Biochemist: The target is lysophospholipase L1 from Bacillaceae: MAYSYVVLGDSLSVGVGSSFFSPGFVQRYRRFAEKALDEQIYLLSFAQSGSKTEDVLLEIQKEFVANRVKEAEIVTVTAGGNDLIDAAREFLNGGNEKQLEKKLNNSIANMKKILENITNIKKHCHHPYIVRVLNLYNPFPNIPLADEGVRRFNRLLKGFSNGDTIIVADIYKIFKNNEGDFLSIDGVHPNDNGYERMAEKIHRLGYGGLETGMEEE

The starting binder is a nanobody: QVQLQESGGGLVQPGGSLRLSCAASGRDFEDDAMGWFRQAPGKGREFVASIFDGDTFQDYTDSVKGRFTISRDNAKNTMYLQMNNLKPEDTATYYCARSRNFFAFRILTGALHWGQGTQVTVSS

Structure prediction before any mutation:
Amino acid sequence: MAYSYVVLGDSLSVGVGSSFFSPGFVQRYRRFAEKALDEQIYLLSFAQSGSKTEDVLLEIQKEFVANRVKEAEIVTVTAGGNDLIDAAREFLNGGNEKQLEKKLNNSIANMKKILENITNIKKHCHHPYIVRVLNLYNPFPNIPLADEGVRRFNRLLKGFSNGDTIIVADIYKIFKNNEGDFLSIDGVHPNDNGYERMAEKIHRLGYGGLETGMEEE
Amino acid sequence: QVQLQESGGGLVQPGGSLRLSCAASGRDFEDDAMGWFRQAPGKGREFVASIFDGDTFQDYTDSVKGRFTISRDNAKNTMYLQMNNLKPEDTATYYCARSRNFFAFRILTGALHWGQGTQVTVSS
């Protein structure tokens, strides 16, 4: 019996920054899940490079995507990184703190809507499932306002998860003070090691009710 | 251990106002979502309003929009419900509720922590 794994997100979910022939976190996590659950897992990705929270929200609102999310045993979500990059760029190019704060608040409001949509869709899911929402890391360690924004985004994101079937995977600390080890040469996307650490982090959250079907033999 | 205590209920004439308070104990009040439910005699509890992250995210049931305002003071670990232009159909026991998940108030039940309730009676 095969499970489905639906991916919503941005460049992180696509795997931007990985080397040739190396997978990002999605395929690495899929492999962890297949081994842990002893199931084949079919991957269906709706992630797009460059997506902002608004784009991910529009994607989940499409009927076809929503139906795949409803049926999936595993869902992962990444969003907000491009919102942060755009806000930081505008601030450095002469924007002000109020504009930066407004953009970050908008991204948080969009994350609320994304997770609200997933929560509503999953009300009608009649089998065990897990949703894992990756939080943000700050690729701009020399911009204190960016780090403050990331920490606020991550704090609020927990309020949009239930800590049971919908859990936040904390990737912030993977990269904090470790940027040289885990970011690719572009300084913003993970390298192969970074993606492995992300996949491990999600894997360590366990598989919730999907594991209950694996009774001790 | 989380405890919630409502106050500020009472008897008021139609068109009047009341302000309910909910004092919360325990840690991390600012990280939690808070809300109000009400229950009229012989009916189930219904959602009234909820609030998360100061006043950033608020939600109201349709029948109270424009008349009721939810707020919170994180320094005092207290949530409020300002009720204006009260109508007889607002008569109910009002319950404070708390959750780490903002969606528990409308979409998900369970994992809500409840107060003891305070009576609001709107009568001529």

Where does it sit?

Structural biologist: Mainly against two target helices, around K112 and L156, using CDR2 and CDR3. Numbering is sequential along each chain. All structures and effects on binding here are computed, so they are plausible guesses rather than measurements.

Biochemist: Binder D31 grazes target R155, F52 rests against target L156, G159 and F160, and D53 touches L156 and salt-bridges target R152 and R155. Rate D31N+F52L+D53Y as a change to binding.

Structural biologist: Harmful, the prediction says. No reliable pose emerges. Losing the acid beside two arginines is a plausible cause, though not isolated.

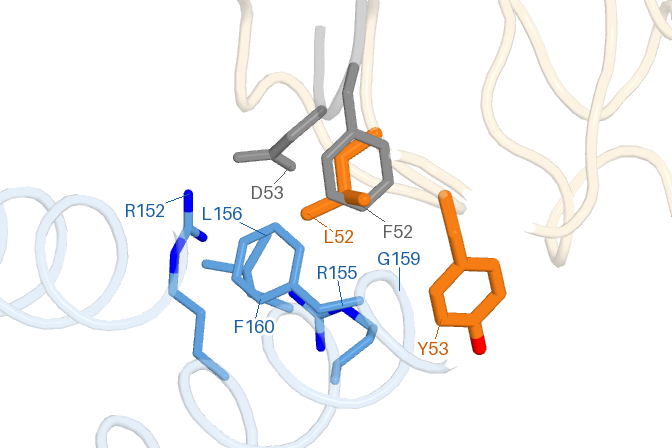
F52L and D53Y near target R152, R155 and F160, with old side chains gray, new ones orange and target residues blue. The close-ups each come from a single predicted structure, whose polar contacts are dashed; the description keeps to bonds found in a majority of the models.

Biochemist: Binder F57 lies against target I108, A109, K112 and F160, N101 against target S161 and N162, and F52 as before. Would you expect F52S+F57L+N101G to loosen the hold?

Structural biologist: Yes, it is predicted to loosen, leaving the placement uncertain. Removing two aromatic rings may cost too much hydrophobic packing.

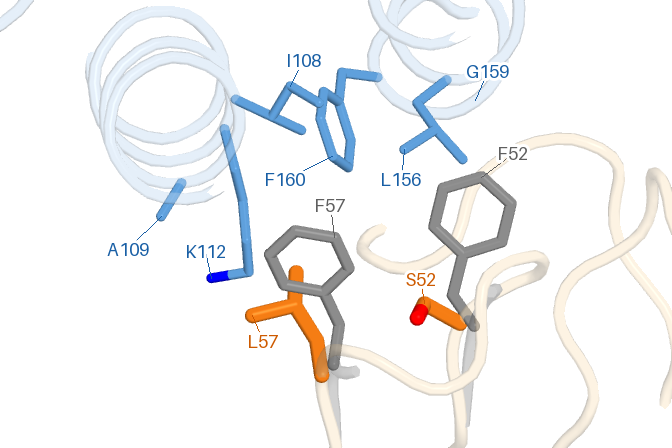
F57L and F52S, overlaid on the earlier pose, near target I108, K112 and F160.

Biochemist: Binder F103 contacts target K112, L115, E116, T119 and F160; binder L108 shares T119, and F57 shares K112 and F160. Does F57Y+F103M+L108I help, hurt or do nothing?

Structural biologist: It hurts in the model, with no dependable pose. These conservative substitutions may disturb a shape-sensitive fit.

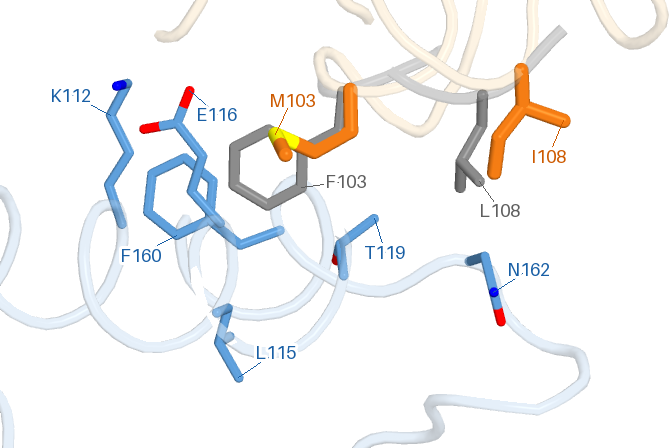
F103M and L108I, overlaid on the earlier pose, near target L115, T119 and F160.

Biochemist: Binder F102 touches target K112 and shares a backbone hydrogen bond with target G159. How does D53N+F102V+F103I rate, which also alters the salt-bridging acid and the ring on target L115?

Structural biologist: Most likely harmful. The model cannot settle the binder, perhaps because a charge and two rings disappear together.

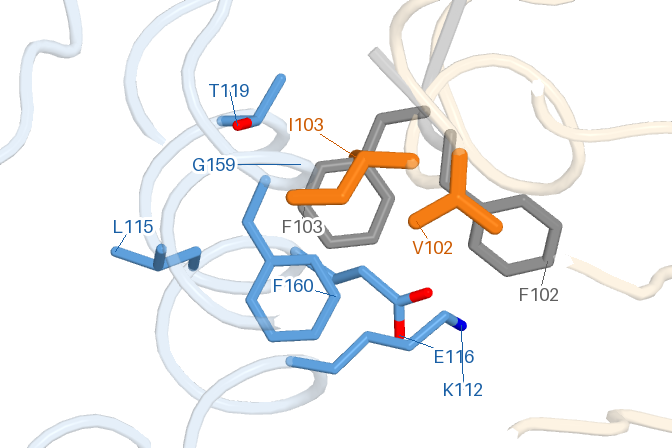
F103I and F102V near target K112, L115 and G159.

Biochemist: Would F103L alone, replacing that ring on target L115 and F160, weaken the grip?

Structural biologist: Yes, the predicted grip weakens and the pose becomes doubtful. With these neighbors, leucine may fill the space less well.

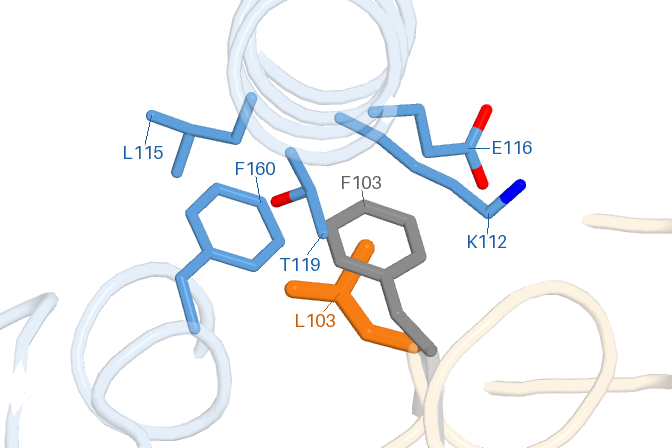
F103L near target K112, L115 and F160.

Biochemist: Binder I107 meets target E116, T119, N120 and K123. Rate I107V: helps, hurts or neutral?

Structural biologist: Hurts, by prediction, with no trustworthy placement. The starting interface may be too marginal to spare even a methyl group.

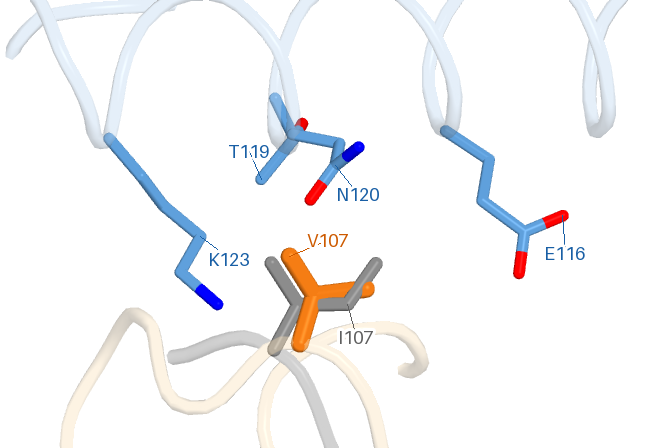
I107V near target E116, T119, N120 and K123.

Biochemist: Binder R100 brushes target K158 and G159, D31 brushes target R155, and F103 covers the target's L115 patch. What do you make of D31E+R100Y+F103W?

Structural biologist: It is expected to be harmful, and no clear pose results. Tryptophan may be too bulky, but the other substitutions could contribute.

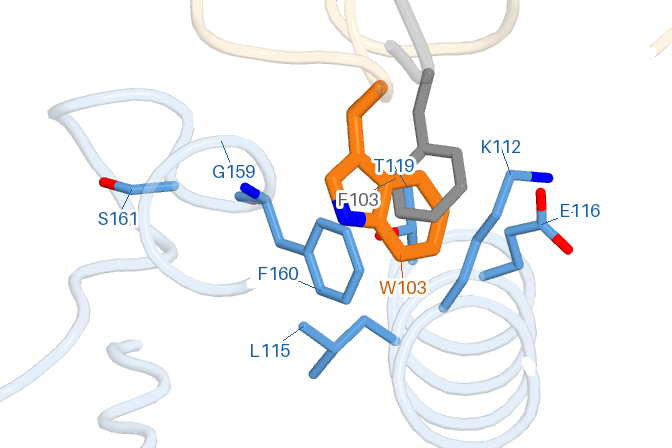
F103W near target L115, T119 and F160.

Biochemist: Binder D32 has no steady contact, while F57 and F102 both lean on target K112. Would D32Y+F57I+F102Y loosen the hold?

Structural biologist: No, the modelled hold tightens, making this the best design so far. Binder I57 keeps target K112 and F160, while Y102 keeps its contacts and adds F160. Y32 still has no steady partner. Binder D59 gains a salt bridge to K112, and I107 loses target T119. The new bridge and packing may explain the gain, but no single substitution can be credited.

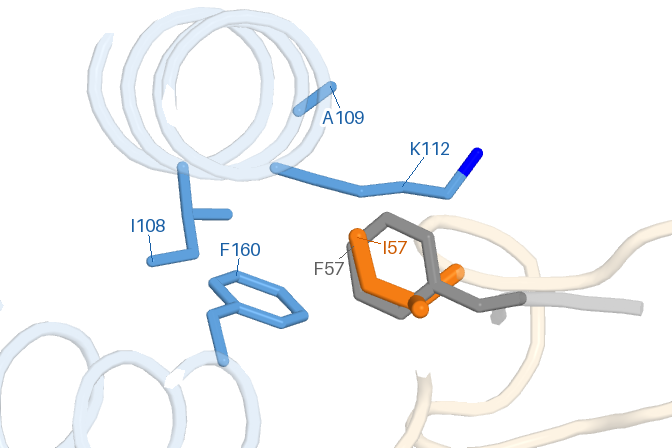
F57I near target I108, A109, K112 and F160.

Biochemist: On that design, binder D55 in CDR2 makes no lasting target contact. Does D55G help, hurt or neither?

Structural biologist: It is predicted to hurt, so D55 stays. G55 also lacks a partner, and binder I107 trades target E116 for T119. The contacts don't explain the loss.

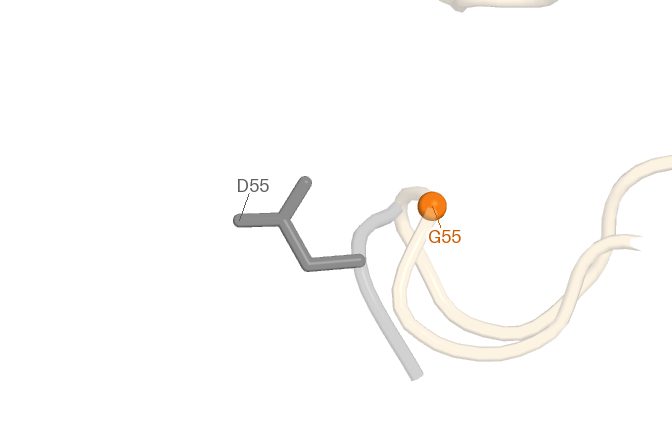
D55G, with the earlier binder overlaid on the new pose.

Biochemist: Binder T109 in CDR3 also lacks steady contact. Rate T109P's effect on binding.

Structural biologist: Beneficial, as computed, and it is carried forward. P109 finds no steady partner, but binder I107 regains target T119. Proline may stiffen the loop in a useful shape.

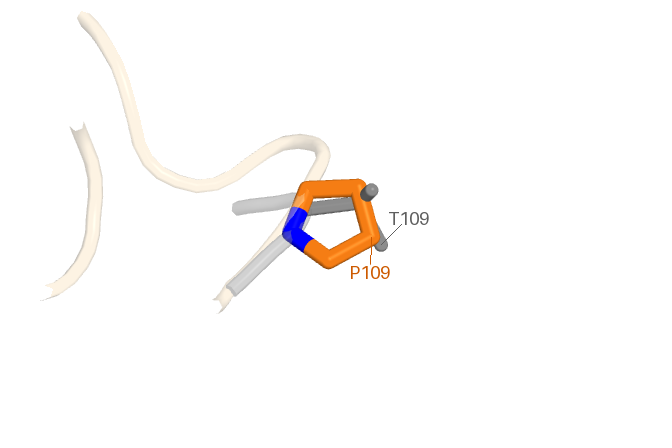
T109P in the binder.

Biochemist: Binder F52 now touches target L156 and G159; F103 touches target K112, L115, E116 and F160; and I107 touches target T119, N120 and K123. Would F52I+F103L+I107V loosen things?

Structural biologist: No, predicted binding tightens, and this becomes the best design so far. Binder I52 only grazes target I108, L103 sits on target K112, L115 and F160, and V107 on target E116, T119 and N120. Binder Y102 gains target L156, while I57 leaves target K112 and F160 and picks up N105, which binder T56 loses. Binder D59 ends up near the like-charged target E116.

F103L and I107V each hurt alone on the starting design, so their effect seems to depend on context. Perhaps the smaller side chains together let the remodelled loops reseat.

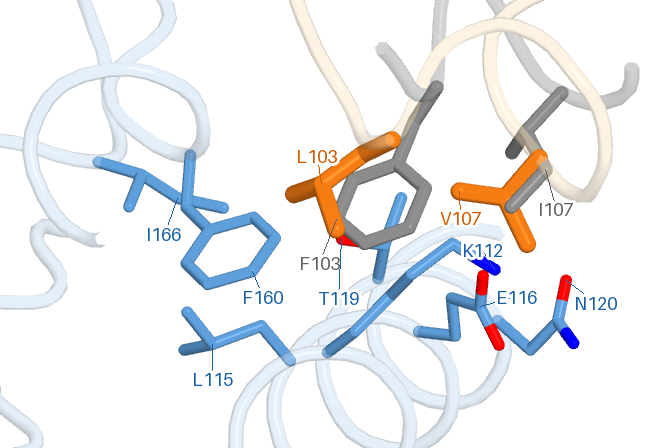
F103L and I107V near target L115, E116, T119 and F160.

Biochemist: Binder R100 just skims target G159. Is R100K a help, a hindrance or neutral?

Structural biologist: Neutral in the prediction, so R100 stays. Lysine skims G159 too, and keeping the charge at a peripheral position probably changes little.

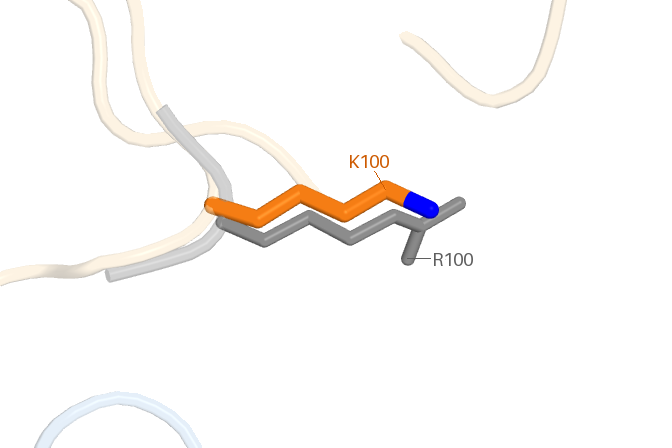
R100K in the binder.

Biochemist: Binder T56 hydrogen-bonds to target R152, I57 contacts target N105, I108 and A109, and L103 contacts target K112, L115 and F160. How would you rate T56S+I57T+L103F?

Structural biologist: Very harmful, the model suggests, with no credible pose. Polar threonine may suit the I108 patch poorly, or phenylalanine may no longer fit the rearranged interface. The causes can't be separated.

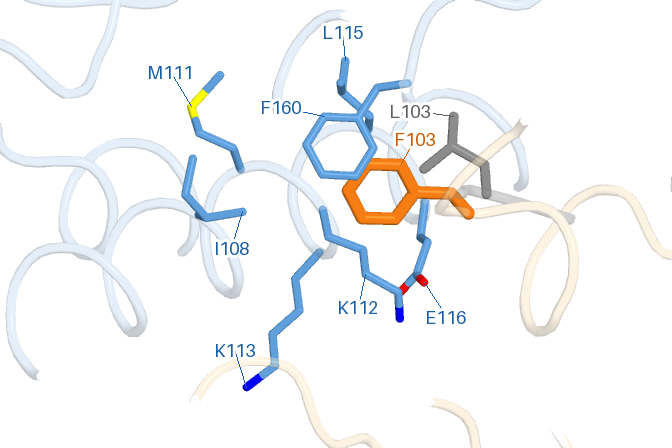
L103F, overlaid on the earlier pose, near target K112, L115 and F160.

Biochemist: Binder D55 still has no steady partner. Would D55G loosen the hold of the best design so far?

Structural biologist: No, the expected hold is about unchanged, and D55 is retained. G55 makes no steady contact, while binder T56 gains a hydrogen bond to target N105. The earlier penalty apparently depends on the surroundings.

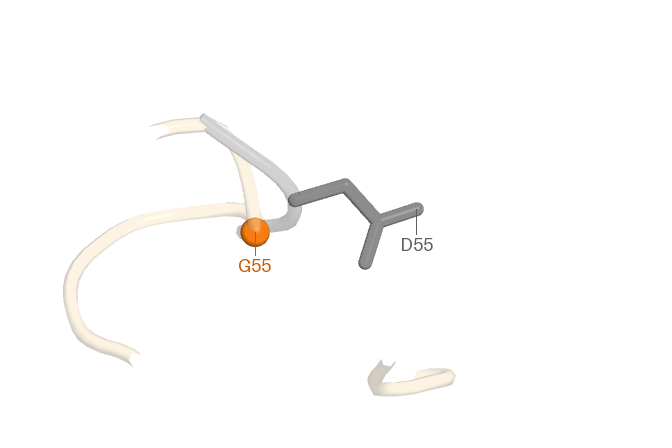
D55G in the binder.

Biochemist: Which design is best overall?

Structural biologist: The one carrying D32Y+F52I+F57I+F102Y+F103L+I107V+T109P, which is confidently placed and predicted to be far better than the start: QVQLQESGGGLVQPGGSLRLSCAASGRDFEDYAMGWFRQAPGKGREFVASIIDGDTIQDYTDSVKGRFTISRDNAKNTMYLQMNNLKPEDTATYYCARSRNYLAFRVLPGALHWGQGTQVTVSS

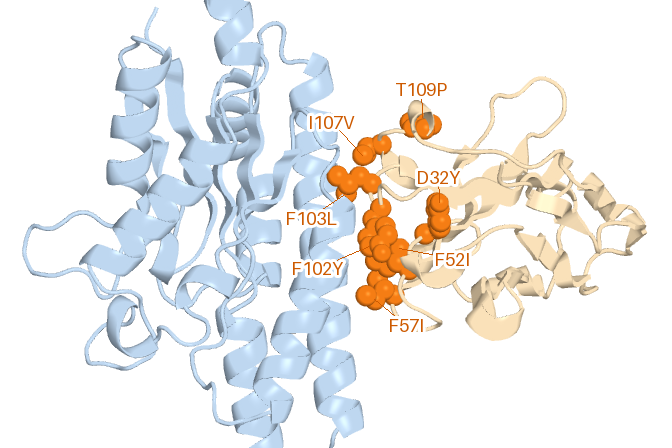
The final complex, with the target pale blue, the binder pale orange and substituted side chains as orange spheres.

Biochemist: So what does this target want from a binder?

Structural biologist: The predictions favor acids facing its basic residues: binder D53 for target R152 and R155, and D59 for target K112, with binder T56 also hydrogen-bonding to R152. They favor an aromatic residue at binder 102 over target L156, G159 and F160, with a backbone hydrogen bond to G159. Aliphatic side chains at binder 57, 103, 107 and 108 follow the target helix from N105 to N120, and proline at 109 may support CDR3.

They argue against combinations that remove the acid at binder 53 or put a polar residue at 57. Trimming 103 or 107 alone also fares badly on the starting design, so side-chain sizes are best judged together.